Engineer: Which surface of the target does this binder cover?

Analyst: A patch of strands, with a neighbouring helix and loops, on the bacterial chemotaxis protein CheW. It mixes nonpolar side chains with charged ones, and the binder facing it is a helical miniprotein of 83 residues. Every structure and outcome here is computed, and none is measured.

Engineer: The target sequence is: MTNHNPPDNRPKPGKYLTFMLGSEHYSLPILKVREIMRLCPITPVPRMPVYIQGVINLRGKIVPVLDLRARFRLPEFTDRDRVCIIVVQLDSADGKANLMGMIVDIVEEVSQFTQAEIEPTPDFGGLIDTRYITGMTNTKGTVKTLLDLDKLLTMDGDIDLQQVFREAA

The binder starts as: DDEDDEEEFKSILEFLEGFILDGDEDAFEELLKRIEKVENREILRDLFNIVVIYLQFDPDPSEEEKKKVPKIIKKLYKLIKNR

This is the structural model for those sequences.
């Protein structure tokens, strides 16, 4: 007899902030959000992946800012007047809090997702990189991709970017 | 002290979560009690931002949220000004 109750790693039901990159919808847990701000000057950091736009100084903390379109290799967005930075709190293995800014096209709204509405990431047969996706939901006629925020700063074979920015602070 | 502040913040977020996810009245009451005791202005500012963003972007708040979320915001605003 095998154990039929494996750990459930699906995202928790709850309240999520939905935002857009182009015509695609993404969501993250609302309680991870720390600030939403208009695009502002970003200090470049040399020798970083292209999706790292640089850093900002948020009340004395050095916060890396990611361009999510570049991170996900999406087409460029042409209307930058509405572009925002969402600052989120990351979970760290060493227990220290980290912040990360993400450039997004449009912040949309808070939605509530039930457990039944949240589905595990589909198996695309290896055609799509799903490492930064914790699940998906189809609510109100739109599919929303639930992001794994902690995976956005890490890449296979790359420097631990969370560690680099934590130490610079 | 920074570890104490971080633990306090996380604890307060758990009560906020209980209220906004489940409508937990006991969590709401404990949230109000706990934020009153917060001395660290940065924690109060982070909590204020979270709740304001939540209210700003929630298109269909429950009747309890319409009534109680503004109370949370007002209390946090007053505390931030007084610290």
């Amino acid at each position: 007899m095998t154990n039929h109750n494996p750990p459930d790693n699906r995202p928790k039901p709850g309240k999520y902030l939905t935002f857009m990159l182009g015509s695609e919808h993404y969501s993250l847990p609302i309680l991870k959000v720390r600030e939403i701000m208009r695009l502002c000057p970003i200090t470049p950091v040399p020798r970083m992946p292209v999706y790292i736009q640089g850093v900002i100084n948020l009340r004395g903390k050095i916060v890396p800012v990611l361009d999510l379109r570049a991170r996900f290799r999406l087409p460029e967005f042409t209307d930058r007047d509405r572009v925002c930075i969402i600052v989120v709190q990351l979970d760290s293995a060493d227990g220290k809090a980290n912040l990360m800014g993400m450039i997004v096209d449009i912040v949309e709204e808070v939605s509530q997702f039930t457990q039944a509405e949240i589905e595990p990431t589909p198996d695309f047969g290896g055609l799509i990189d799903t490492r930064y996706i914790t699940g998906m939901t189809n609510t109100k006629g739109t599919v929303k991709t639930l992001l794994d925020l902690d995976k956005l700063l890490t890449m296979d074979g790359d420097i631990d970017l969370q560690q680099v920015f934590r130490e610079a602070a | 002290d920074d570890e104490d502040d971080e633990e306090e913040f996380k604890s307060i977020l758990e009560f906020l979560e209980g209220f906004i996810l489940d409508g937990d009245e006991d969590a709401f009451e404990e949230l109000l009690k706990r934020i009153e005791k917060v001395e660290n202005r940065e924690i109060l500012r982070d909590l204020f931002n979270i709740v304001v963003i939540y209210l700003q972007f929630d298109p269909d708040p429950s009747e309890e949220e319409k009534k109680k979320v503004p109370k949370i915001i007002k209390k946090l605003y007053k505390l931030i000004k007084n610290r």

Each round makes one swap in the parent sequence, meaning the best design so far. What comes of I20V, in helix 1?

Analyst: It ranks far lower and is dropped. The binder's Ile20 rests against the target's Leu31, whereas with valine the binder cannot be placed with confidence. Valine is one carbon smaller, so lost nonpolar reach is a possible cause, though there is no reliable structure to confirm it.

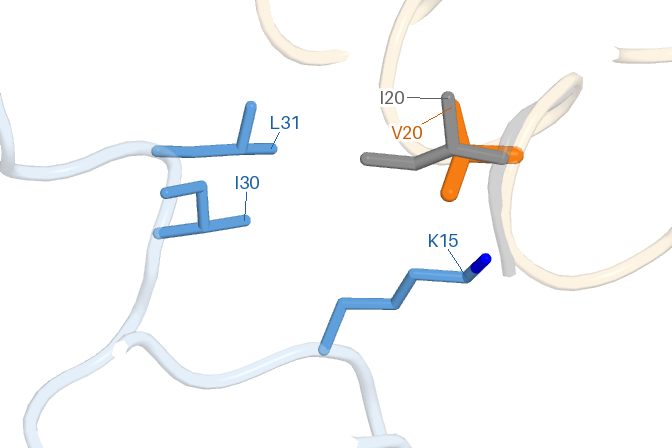
The I20V swap, with the old side chain in gray, the new one in orange, and target residues Lys15, Ile30 and Leu31 in blue. Dashes in these pictures mark polar contacts in a single prediction; the text follows the consensus of the predictions, so the two can differ.

Engineer: What about Y54R, in helix 3?

Analyst: Predicted binding is much weaker, so Tyr54 stays. It hydrogen-bonds to the target's Lys15 and lies against that residue, Ile30 and Val110. The arginine version has no dependable docked structure. Presumably a positive charge is unwelcome beside a lysine, and a flexible chain covers nonpolar surface less well than a ring.

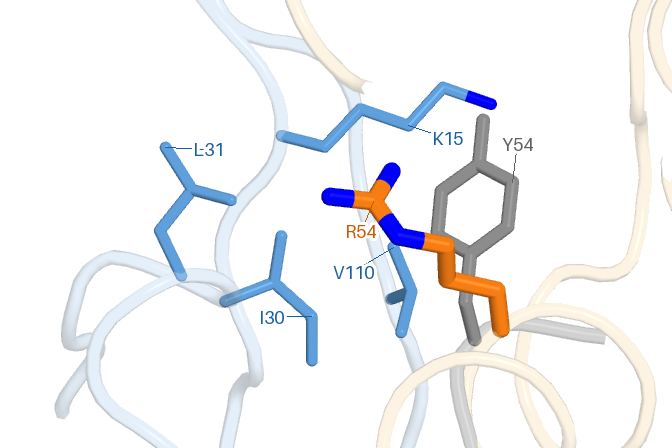
Y54R, shown with target residues Lys15, Ile30, Leu31 and Val110.

Engineer: And D58G, in the loop after helix 3?

Analyst: Computed binding goes down, and the parent sequence stands. Asp58 forms a salt bridge with the target's Lys15, while glycine only grazes the target's Val110. The binder's Leu21, Ile50 and Ile53 also lose their respective contacts with the target's Lys15, Arg34 and Val33. The missing charge could be responsible, as could a more flexible loop.

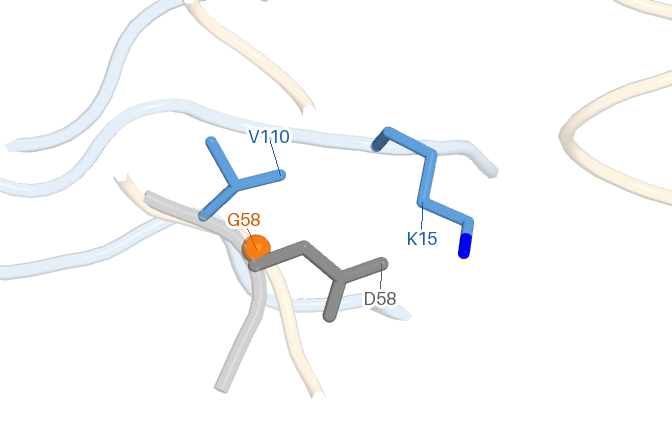
D58G beside the target's Lys15 and Val110.

Engineer: How does F9R, in helix 1, fare?

Analyst: It ranks about level and is not adopted. Phe9 lies against the target's Arg34, and the swap puts a like charge there instead. Meanwhile the binder's Asp46 gains a salt bridge to Arg34, which may offset the repulsion. The binder's Ile50 shifts from the target's Arg34 to Leu31, and its Leu21 and Ile53 let go of the target's Lys15 and Val33.

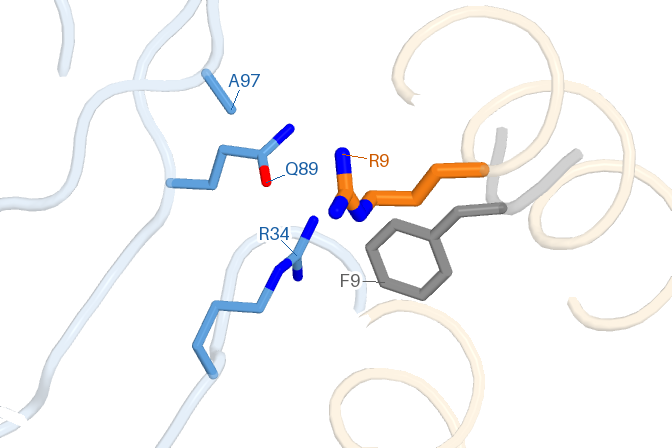
F9R with the target's Arg34, Gln89 and Ala97.

Engineer: What does E17K do in the same helix?

Analyst: It brings a large predicted loss, so Glu17 remains. The glutamate leans on the target's Leu31, but with lysine the binder's position becomes uncertain. Reversing the charge may matter, although a contact with leucine does not explain why.

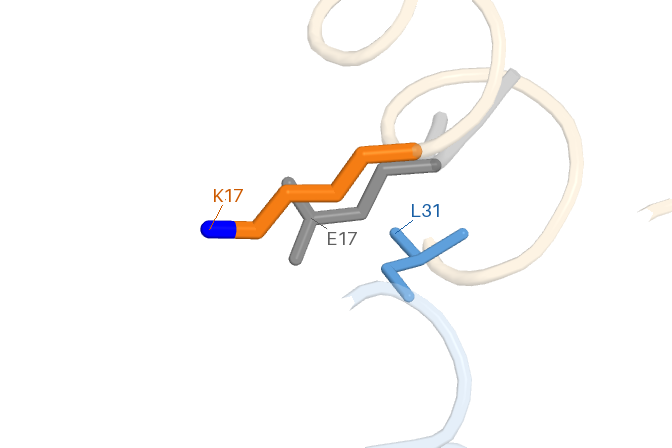
E17K next to the target's Leu31.

Engineer: And L21Y, further along helix 1?

Analyst: Computed binding goes up, and this becomes the parent sequence. Leu21 touches the target's Gly14 and Lys15, whereas Tyr21 lies across the target's Pro13, Gly14 and Gln112. A broad ring probably suits the surface offered by proline and glycine. The gain comes even though the binder's Asp58 loses its salt bridge to Lys15.

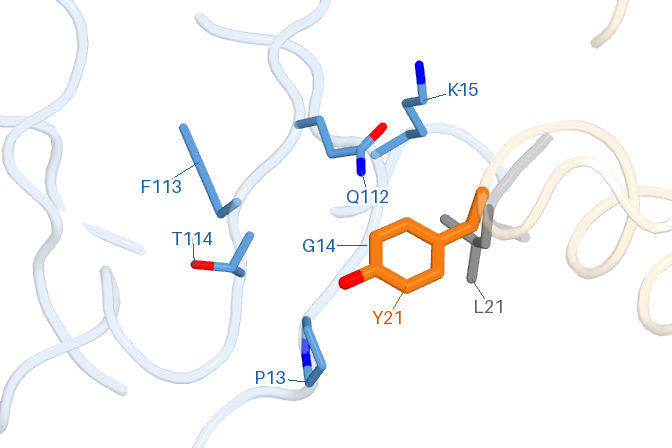
L21Y among target residues Pro13, Gly14, Lys15, Gln112, Phe113 and Thr114.

Engineer: With Tyr21 in place, what happens with N49V, in helix 3?

Analyst: The swap is predicted to destabilize the complex greatly and is discarded. Asn49 hydrogen-bonds to the backbone of the target's Arg34 and to its Glu35. Valine's side chain cannot form such bonds and hardly reaches either residue, which likely accounts for the loss. Elsewhere, the binder's Asp46 comes away from Arg34, and its Ile20 gains contact with the target's Leu31.

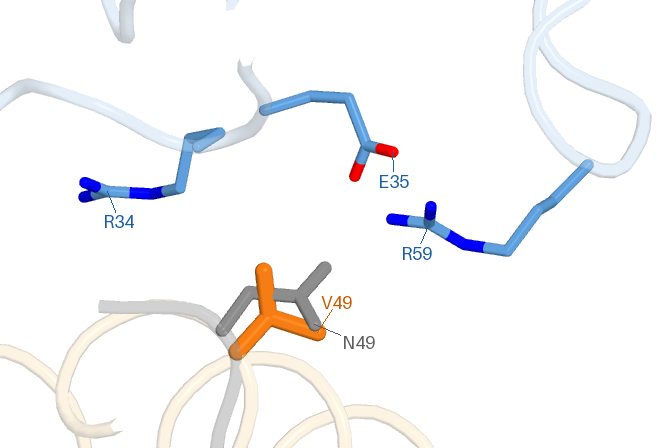
N49V with target residues Arg34, Glu35 and Arg59.

Engineer: What about N49K at that position?

Analyst: It ranks lower than the parent sequence, so Asn49 is kept. Lysine runs alongside the target's Glu35 and forms a salt bridge with it, but gives up the backbone hydrogen bond and brings positive charge near the target's Arg59. Together, these rounds suggest that a charge pair only partly replaces asparagine's hydrogen bonds.

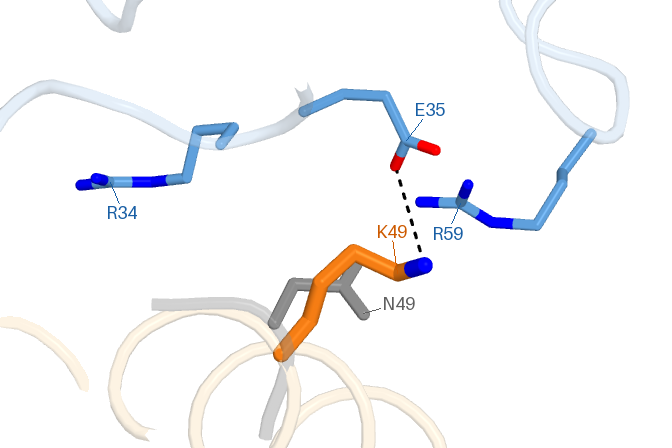
N49K with the target's Arg34, Glu35 and Arg59.

Engineer: Back in the loop, how does D58V do?

Analyst: Computed binding drops sharply, and the swap is left behind. In this parent sequence Asp58 only brushes the target's Val110, and the valine version yields no trustworthy arrangement. The salt bridge is already absent, so direct contacts do not explain this. Since glycine also loses here, aspartate may help to shape the loop.

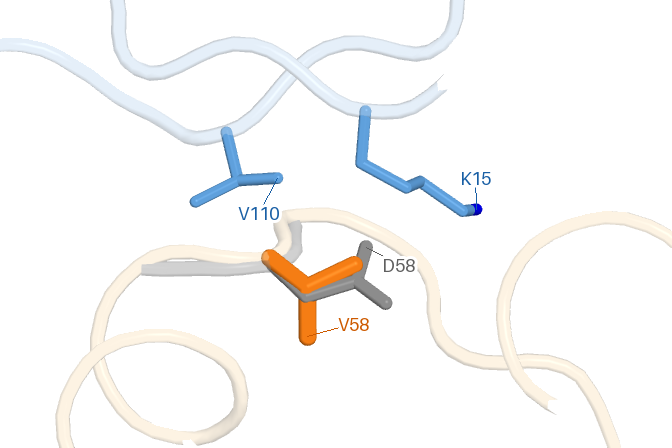
D58V near target residues Lys15 and Val110.

Engineer: And E65Y, in helix 4?

Analyst: That design ranks far lower, so Glu65 stays. It forms a salt bridge with the target's Lys15 in the starting design, but by now is only just in contact. With tyrosine, the prediction cannot settle where the binder sits. Negative charge near that lysine may still help, though so slight a contact leaves the cause unclear.

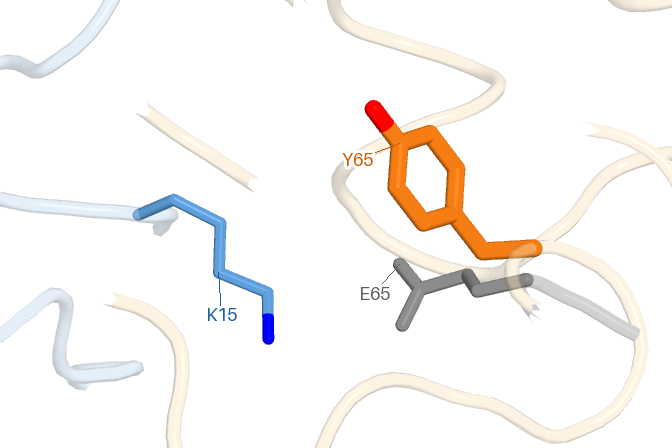
E65Y and the target's Lys15.

Engineer: What is the result of Y54F, in helix 3?

Analyst: A large predicted loss, and the parent sequence is unchanged. Phenylalanine still touches the target's Lys15 but lacks tyrosine's hydrogen bond to it and its contacts with Ile30 and Val110. The binder's Ile50, Ile53 and Phe57 also separate from the target's Arg34, Val33 and Leu17, respectively. Its Phe57 and Asp58 settle against Val110, and Asp58 regains the Lys15 salt bridge, without making up the difference. Because only a hydroxyl is removed, that group seems to hold the ring in position. Given the arginine result, the site appears to need ring and hydroxyl together.

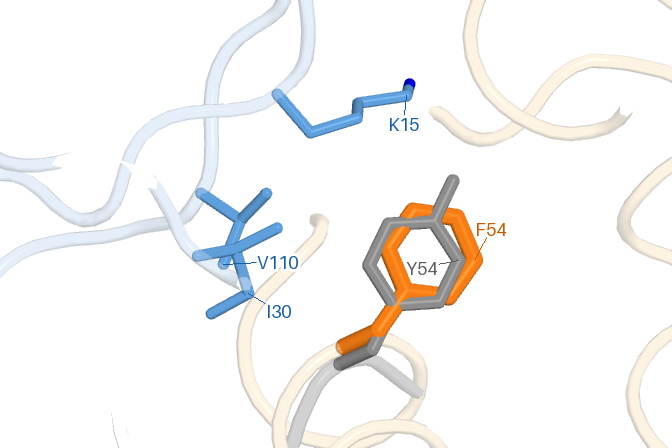
Y54F with the target's Lys15, Ile30 and Val110.

Engineer: How about E6Q, early in helix 1?

Analyst: Predicted binding is stronger, and Gln6 joins Tyr21 in the parent sequence. Glu6 skims the target's Gly95 and Ala97, and glutamine is just as loosely in touch with the target's Gln89 and Gly95. The binder's Ile50 also loses contact with the target's Arg34. Removing a charge from a very acidic stretch might steady the helix, but the contacts offer no explanation.

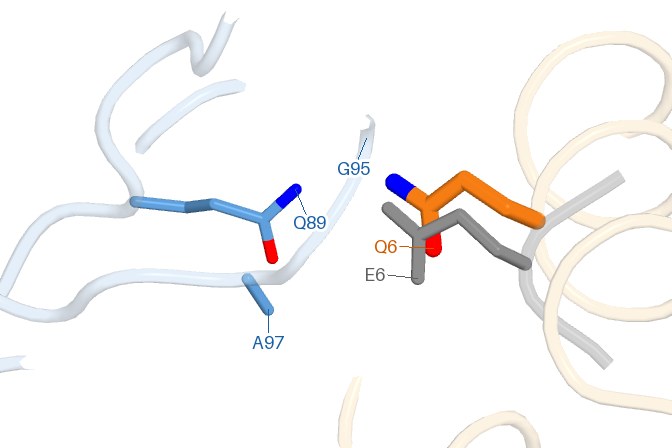
E6Q near target residues Gln89, Gly95 and Ala97.

Engineer: What follows from F57L, in helix 3?

Analyst: It ranks much lower and is not kept. Phe57 nestles among the target's Leu17, Ile36, Val107 and Glu109, while its backbone hydrogen-bonds to that of Val110. Leucine preserves the backbone bond but loses the side-chain contacts, suggesting that the larger, flat ring is needed to fill the site. The binder's Glu42 also loses a salt bridge to the target's Lys61, while its Ile50 returns to the target's Arg34.

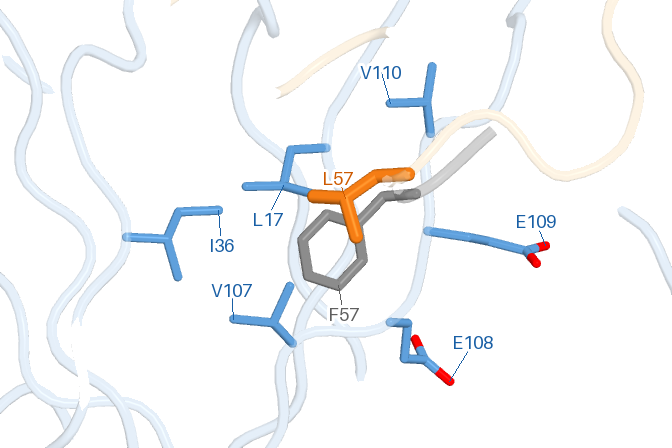
F57L among the target's Leu17, Ile36, Val107, Glu108, Glu109 and Val110.

Engineer: And R45Y, in the same helix?

Analyst: It is predicted to stabilize the complex and is carried forward. Arg45 lies against the target's Arg59, placing like charges close together. Tyrosine keeps that contact without the charge. Relief of repulsion is the likely benefit, and aromatic rings generally pair well with arginine.

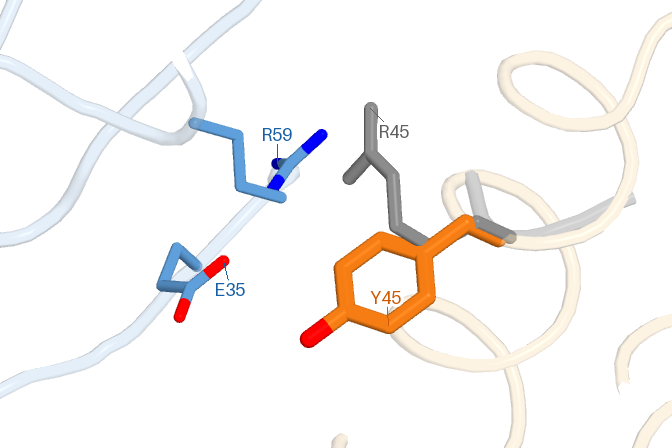
R45Y beside target residues Glu35 and Arg59.

Engineer: What does F9Y do, in helix 1?

Analyst: Computed binding goes down steeply, so Phe9 is retained. Phenylalanine rests against the target's Arg34, whereas tyrosine hydrogen-bonds to it, and the binder's Leu13 loses contact with the target's Leu31. Accommodating the hydroxyl may nudge helix 1 out of place. Arginine is tolerated here in an earlier parent sequence, so polarity alone is unlikely to be the cause.

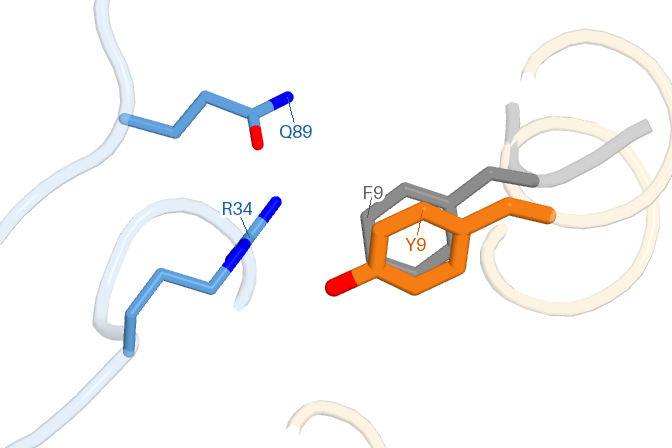
F9Y with the target's Arg34 and Gln89.

Engineer: Which design is best overall?

Analyst: The one combining E6Q, L21Y and R45Y. It ranks far higher than the start, and its interface is predicted with confidence. Its sequence is: DDEDDQEEFKSILEFLEGFIYDGDEDAFEELLKRIEKVENREILYDLFNIVVIYLQFDPDPSEEEKKKVPKIIKKLYKLIKNR

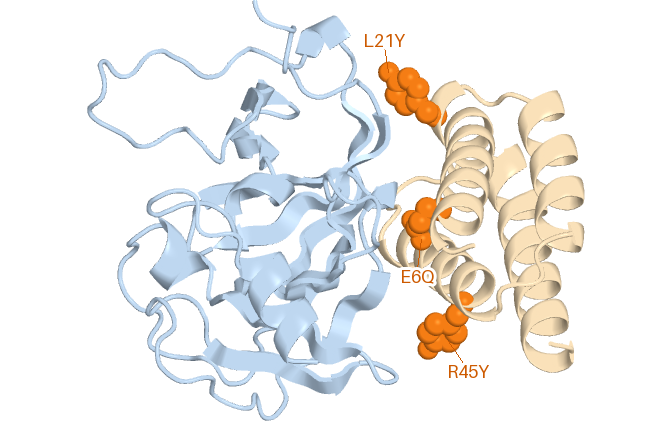
The whole final complex, with the target in pale blue, the binder in pale orange, and the side chains changed by E6Q, L21Y and R45Y as orange spheres.

Engineer: So what does this target want from a binder?

Analyst: The predictions favor an interface built on the binder's helix 3. Position 57 needs a ring for the site around the target's Leu17, Ile36 and Val107. Position 54 needs tyrosine, with its hydroxyl at the target's Lys15, and position 49 an asparagine that bonds to the target's Arg34 backbone and Glu35. At position 45, a neutral aromatic suits the target's Arg59.

On helix 1, they favor Tyr21 over the target's Pro13 and Gly14, Phe9 against its Arg34, and glutamine at position 6. The binder's Leu13, Leu16 and Glu17 cover the target's Leu31, though the leucines are untested, and its Ile20 ends up against the target's Lys15.

They argue against shrinking binder positions 20 or 57, changing position 49 or 54, and adding a hydroxyl at position 9. They also favor keeping the acidic Glu17, Asp58 and Glu65, even where these residues make little direct contact with the target.